The target was a protein tyrosine phosphatase from an unclassified Quinella, possibly a single domain of the full protein.

Target sequence: MVKILFVCSGNTGRSPMAQFVMQKLIDDAGLSGKISVASAASKPTEGGKLHEGIAAKLREENIPYGEHTARQITPADYAENNLIICMDAGNVEQVKAIVGGDPDEKISMILDKDIPWDKNGFATTYADILRGCQALLKKLRM

The starting binder was a nanobody (VHH) of 114 residues: QVQLVETGGGLVQPGGSLRLSCTASGFTIVSKAMTWYRQAPGKQRELVAVINGRSGRANYTDSVRGRFTISRDNTKNMVYLQMNSLKPEDTAVYYCNVLLSDSWGQGTQVTVSS

A model of the two together, with the target as the first chain:
């Protein structure tokens, strides 16, 4: 499988949303034996859960999601994943510092712009994450 | 200029083996995740295997895991796919590429038939 790790600062909002959205896209395309997804934080809040506003948006869009607990990205995650996809430029810099650089050139942003954490903008956040996940899946299928 | 040339395809009986080669030019592969894809007639191109750059860690789709081995030789700028225990459903044109690249070579035909 191609292994993809989505990263945001806290791993309670943007990156778990990306994980669940991408998982649905993978499942709908019949690619669950070929692509795997997970998420992690560059600076987690210990014990953090999926943000309720994010969960509500996922339910509204009929995106399945499971139990989620925020976790710190590690150097082992760098070794195990083929792609590490960040939500903003700050995530990219934090991840590089944590894992010791990017010698495999696998760390990038989901879009060519930041997807900020915005507690009042979950519709915009979802639209941006969906667009990024769709573009990523298209590249993986081509 | 990325250029990838796939070789080593052919006709083989079920249960047989083939080794595919991919020669890269115009860039060095040492830091790049490299892939093998395949495309059967009338189907979309599908992922088969991926190998990370400097770490060399490999991953496979479930349908080929345990039968196929992706490897790399960074000094020769080459990627390989060792295919064992071949089945008729492995019949396809096989392509190598840089992960996420849309710049495809001609591929090499693998036909598994009795």
């Amino acid at each position: 499988m191609v292994k993809i790790l989505f990263v945001c600062s806290g791993n309670t909002g943007r990156s778990p949303m990306a994980q669940f959205v991408m998982q649905k896209l993978i499942d709908d395309a019949g690619l669950s034996g070929k692509i795997s997804v997970a998420s992690a934080a560059s600076k987690p809040t210990e014990g953090g859960k999926l943000h309720e506003g994010i969960a509500a948006k996922l339910r509204e869009e009929n995106i399945p999601y499971g139990e989620h607990t925020a976790r710190q990205i590690t150097p082992a995650d760098y070794a195990e994943n083929n792609l590490i996809i960040c939500m903003d430029a700050g995530n990219v810099e934090q991840v590089k510092a944590i894992v010791g650089g990017d010698p495999d050139e696998k760390i990038s942003m989901i879009l060519d712009k930041d997807i900020p954490w915005d507690k009042n903008g979950f519709a915009t956040t979802y639209a941006d994450i969906l667009r990024g996940c769709q573009a990523l899946l298209k590249k993986l299928r081509m | 200029q990325v250029q990838l040339v796939e070789t080593g395809g052919g006709l083989v009986q079920p249960g047989g083996s083939l080794r595919l080669s991919c020669t890269a030019s115009g860039f060095t592969i040492v830091s790049k995740a490299m892939t093998w894809y395949r495309q059967a007639p009338g189907k979309q191109r599908e992922l088969v295997a991926v190998i990370n750059g400097r770490s060399g860690r490999a991953n496979y789709t479930d349908s080929v895991r345990g039968r196929f081995t992706i490897s790399r030789d960074n000094t020769k700028n080459m990627v390989y796919l060792q295919m064992n225990s071949l089945k008729p459903e492995d019949t396809a044109v096989y392509y190598c590429n840089v992960l996420l690249s849309d710049s495809w070579g001609q591929g090499t035909q693998v036909t598994v038939s009795s």

The site combined the target's strand residues V2 and L83, helical residues Y78–E80, L136 and K139–R141, and loop residues M1, G33, K34, N81, N82, P103–K106 and M142. Numbering runs sequentially along each chain, without an antibody scheme. All structures and binding effects here were inferred by computation, not observed. Each round modified the parent sequence, the best design up to that point.

## Round 1: S31→Y and N52→W

The variant with S31→Y in CDR1 and N52→W in CDR2 was predicted to bind about as tightly as the parent sequence. Y31 still lay against target E105 but lacked serine's hydrogen bond. W52 traded hydrogen bonds to target N81 and N82 for packing against V2, N82 and L83, and the pose shifted. New packing may have offset the lost polar contacts. Neither substitution was kept.

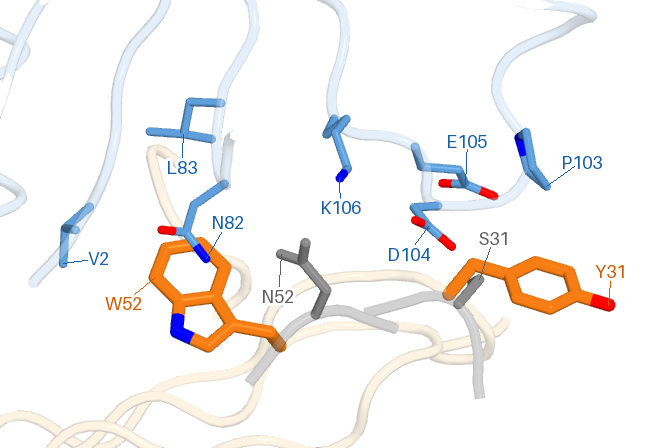
S31→Y and N52→W near target V2, N82, L83 and E105, with old side chains gray, new ones orange and target residues blue. Here and below, any dashes link polar atoms that lie close in one sampled model; the discussion ignores those that don't recur across predictions.

## Round 2: R57→N and N59→G

The CDR2 substitutions R57→N and N59→G strengthened predicted binding. R57 had rested against target E80, whereas the shorter N57 hydrogen-bonded to the A79 backbone. G59 only grazed target M1, giving up asparagine's packing with M1 and K3 and its hydrogen bond to N82. Binder L47 also reached target K34. Smaller residues may have let the loop settle better, and both were carried forward.

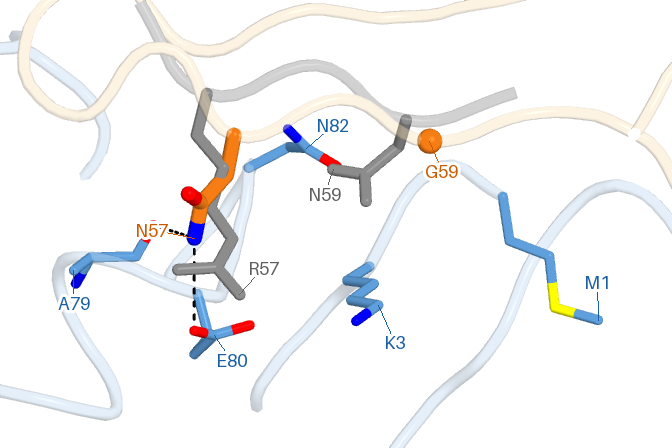
R57→N and N59→G beside target M1, K3, A79, E80 and N82.

## Round 3: S31→V and R54→Y

With S31→V in CDR1 and R54→Y in CDR2, the binder was expected to bind less strongly. V31 pressed against target P103–E105, which serine had only brushed in this parent. Y54 kept the backbone hydrogen bond to target D104 but lost arginine's packing against P103. Removing a positive charge beside an acidic loop may have contributed, although the substitutions were not separated. Both were dropped.

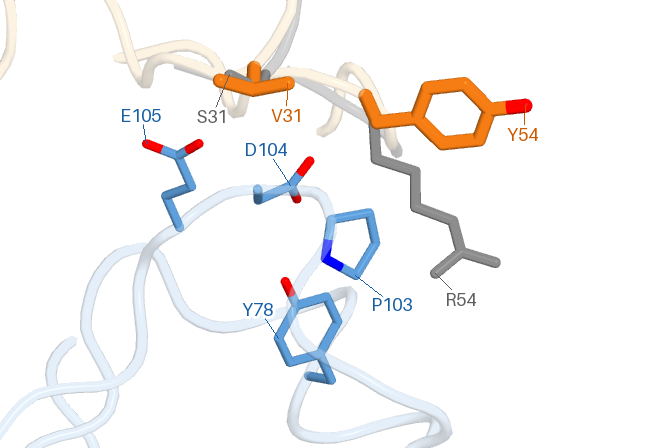
S31→V and R54→Y near target P103, D104 and E105.

## Round 4: A58→P

The computed effect of A58→P in CDR2 on binding was positive. Neither residue made a lasting contact with the target, so contacts did not explain the gain. Proline restricts the backbone and may have steadied CDR2 in a suitable shape. P58 joined the parent sequence.

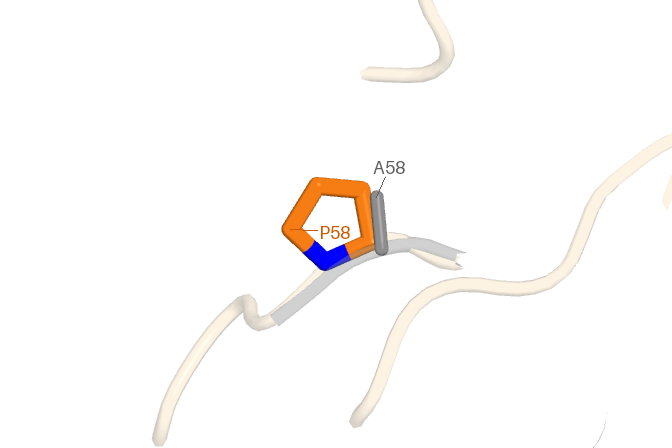
A58→P, with no target residue close enough to be drawn.

## Round 5: G53→E

The CDR2 mutant G53→E was predicted to bind far less avidly than the parent sequence. Both residues only skimmed target D104, but neighbouring binder N52 lost its hydrogen bonds to the target's A79 and N81 backbone. Glutamate may have been repelled by D104, or distorted a turn that needed glycine's flexibility. G53 stayed.

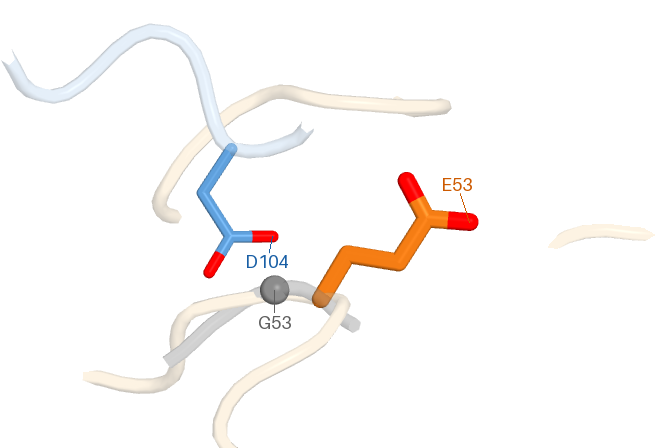
G53→E next to target D104.

## Round 6: G59→D and D102→S

The variant combining G59→D in CDR2 with D102→S in CDR3 was modelled as binding less tightly. D59 gained packing and a hydrogen bond to the backbone at target M1, while S102 lost aspartate's contact with target M142. Either change could have been responsible, and neither was retained.

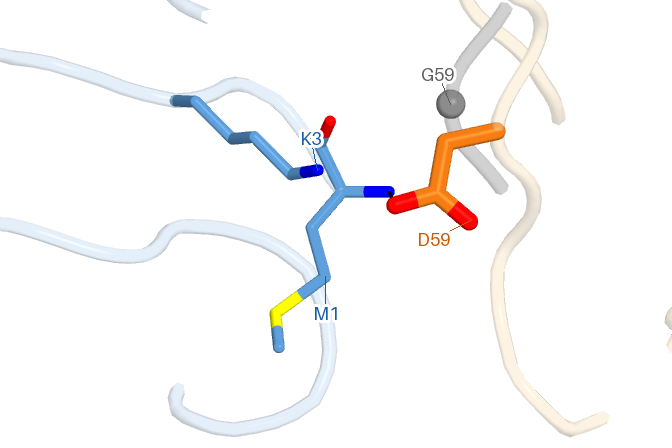
G59→D beside target M1 and K3.

## Round 7: V50→S

V50→S in CDR2 greatly weakened predicted binding. Valine had nestled against target V2 and N82; serine instead hydrogen-bonded to the M1 backbone. Polar contacts rearranged elsewhere, with binder R54 gaining a salt bridge to target D104 and binder N52 losing its bond to N81. The new polar interactions apparently could not replace hydrophobic packing, so V50 remained.

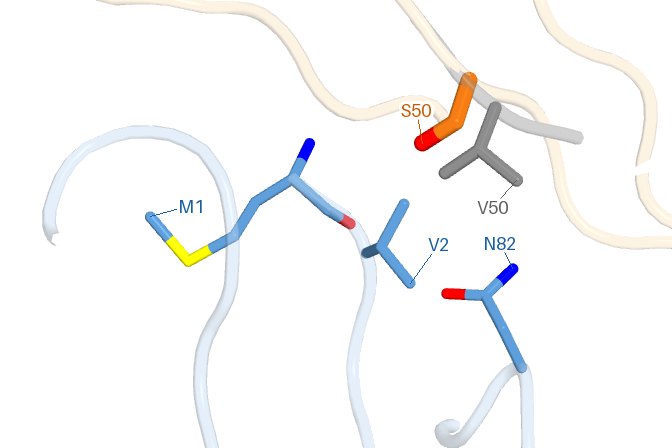
V50→S near target M1, V2 and N82.

## Round 8: L99→I

Given L99→I in CDR3, the binder was expected to hold the target less strongly. Leucine had touched target V2 and L83, whereas isoleucine reached only L83. Binder N57 also lost its bond to target A79. Isoleucine branches nearer the backbone, so shape probably mattered more than the shared size and hydrophobicity. The substitution was discarded.

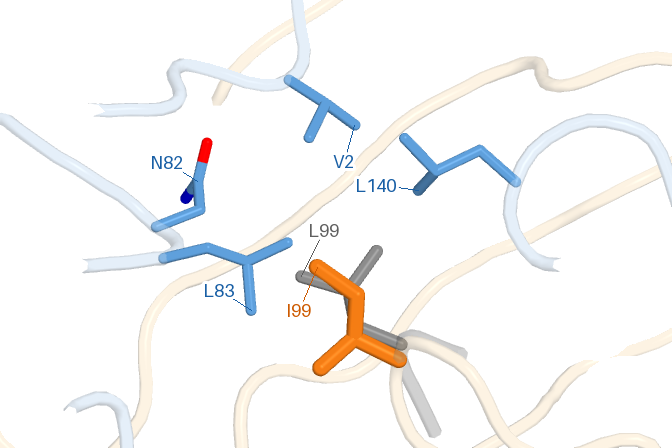
L99→I among target V2, N82, L83 and L140.

## Round 9: S55→R

The predicted effect of S55→R in CDR2 was negative. Serine had sat lightly against target A79 and D104. Arginine found no stable partner despite the nearby aspartate, and binder L99 lost contact with target V2. The long side chain may have fitted this turn poorly, and it was not kept.

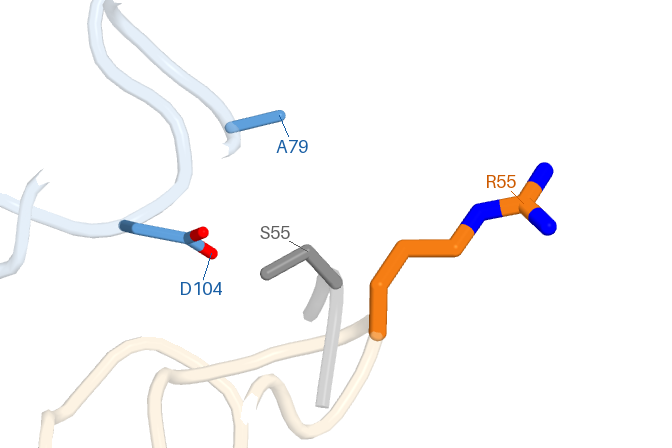
S55→R near target A79 and D104.

## Round 10: S55→W

The S55→W mutant was expected to bind much less avidly than the parent sequence. Tryptophan only grazed target D104, losing serine's light contact with A79, and binder N57 no longer bonded to the A79 backbone. Together with round 9, this suggested little tolerance for bulk here. S55 was retained.

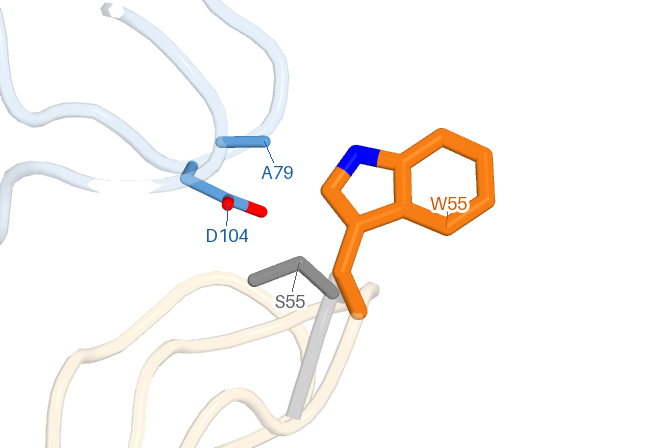
S55→W near target A79 and D104.

## Round 11: L99→F

Taken alone, L99→F in CDR3 gave a variant predicted to bind far less tightly. Phenylalanine added target N82 and L140 to leucine's contacts with V2 and L83, but binder L100 lost its hold on target L136. The ring may have crowded its neighbour. As in round 8, leucine's shape seemed the better fit, and it stayed.

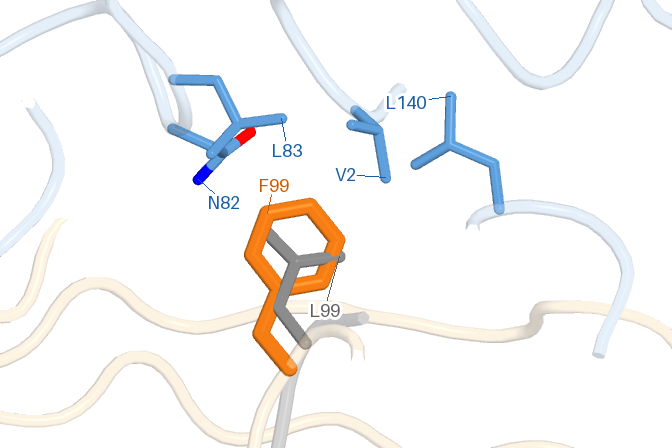
L99→F among target V2, N82, L83 and L140.

## Round 12: G59→N

G59→N, which restored the starting CDR2 residue, weakened modelled binding. Asparagine leaned on target K3 in place of glycine's faint contact with M1, without recovering its original hydrogen bond to N82. This isolated a preference for glycine over asparagine, at least beside N57 and P58, and G59 was kept.

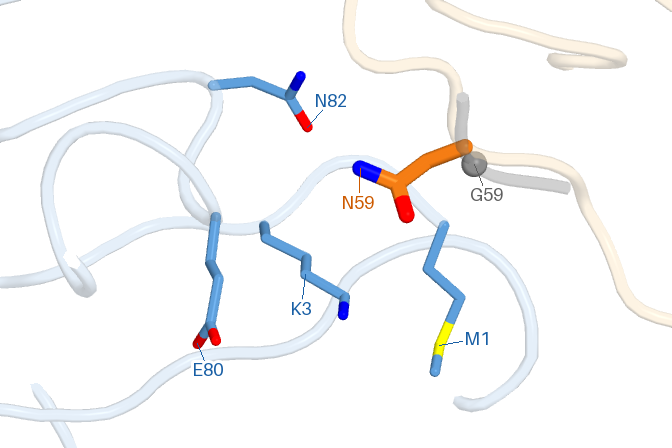
G59→N near target M1, K3, E80 and N82.

## Round 13: L100→A

With L100→A in CDR3, the binder was predicted to bind much less strongly. Leucine had spanned target L83, L136, K139 and L140, while alanine touched only K139. Binder L99 picked up L140, but the methyl group probably left too much of this hydrophobic patch unfilled. L100 remained.

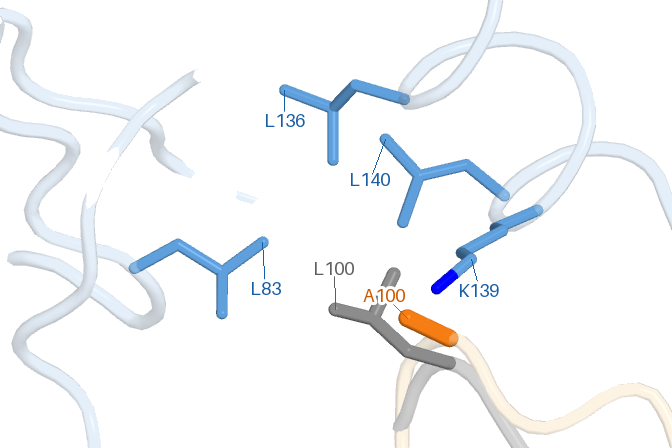
L100→A against target L83, L136, K139 and L140.

## Round 14: S31→E and R54→G

The computed effect of S31→E in CDR1 with R54→G in CDR2 was strongly negative. In this parent, serine contacted target D104 and hydrogen-bonded to E105; glutamate lay against P103 instead. G54 preserved the backbone bond to D104 but lost arginine's contact with P103. Both changes made the binder more negative beside an acidic loop, a plausible shared cause. Both were dropped.

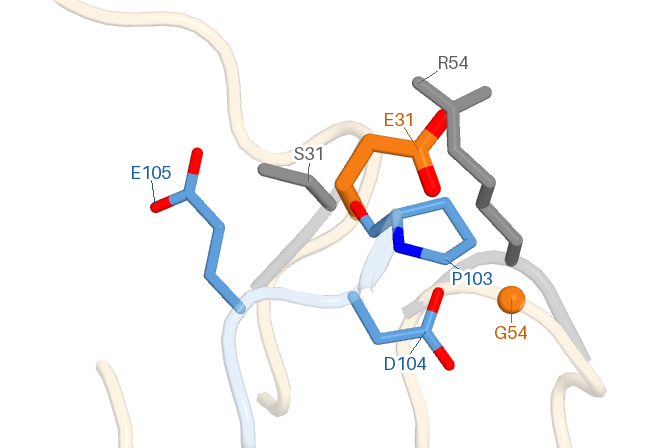
S31→E and R54→G beside target P103, D104 and E105.

## Round 15: N52→H

The CDR2 mutant N52→H was expected to bind far less avidly than the parent sequence. Histidine kept asparagine's hydrogen bonds to target N81 and N82 but not the one to the A79 backbone. Binder V50 and L99 both lost target V2. Size alone was an unlikely explanation, since tryptophan had been tolerated in round 1, albeit with another substitution and a shifted pose. Histidine may have disturbed the polar network without supplying comparable packing. N52 stayed.

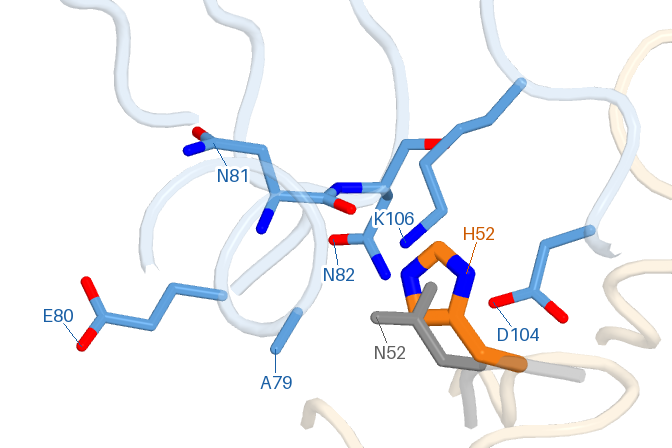
N52→H near target A79, N81 and N82.

## Round 16: A33→V

Taken alone, A33→V in CDR1 gave a variant predicted to bind more tightly than the parent sequence. Alanine had made no persistent contact, whereas valine rested against target K106. Binder N52 gained a hydrogen bond to K106, the G53 backbone one to target D104, and S55 one to the A79 backbone. Valine may have filled a gap and helped seat CDR2. Binder L47 lost target K34, as in many weaker variants, so that loss was a poor guide to outcome. V33 was kept.

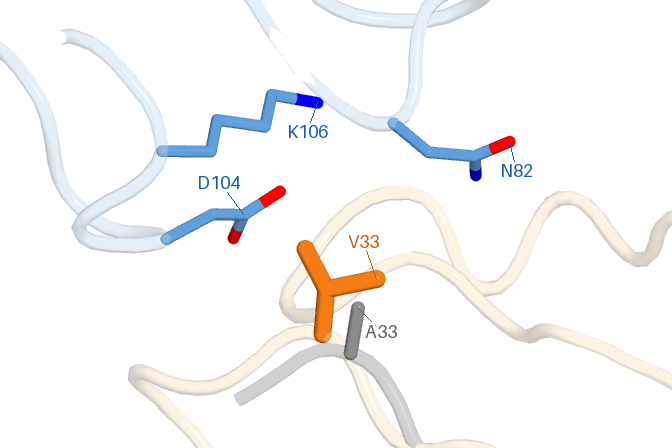
A33→V near target N82, D104 and K106.

## The resulting design and the target's preferences

The best design carried A33→V, R57→N, A58→P and N59→G. It was predicted to bind far better than the starting nanobody, with a confidently modelled interface.

Final sequence: QVQLVETGGGLVQPGGSLRLSCTASGFTIVSKVMTWYRQAPGKQRELVAVINGRSGNPGYTDSVRGRFTISRDNTKNMVYLQMNSLKPEDTAVYYCNVLLSDSWGQGTQVTVSS

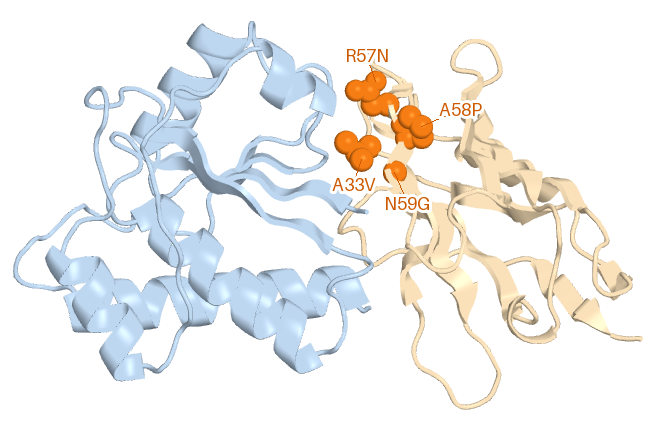
The whole final complex, with the target pale blue, the binder pale orange and side chains that differ from the start as orange spheres.

The predictions favored well-fitted aliphatic side chains on the binder: V50 against target V2 and N82, L99 against L83, L100 across L83, L136 and L140, and V33 against K106. In CDR2 they favored compact polar residues, N52, S55 and N57, bonding to the target backbone at A79, with N52 also engaging N81, N82 and K106. G53, P58 and G59 appeared to suit the shape of that loop.

Binder K32 and R54 faced the acidic P103–E105 loop, where K32 formed a salt bridge with E105. The framework completed the interface, with Y37 on target L140, R45 and W104 on M142, E46 paired with K34, and backbone bonds from Y60 and D62 to M1 and G33, though none of these framework residues was varied.

The predictions disfavored added negative charge near target D104 and E105, bulk at binder position 55, histidine at 52, serine at 50, isoleucine or phenylalanine at 99, and truncation at 100. They favored side chains that fitted while preserving their neighbours' interactions over those that merely touched more of the target.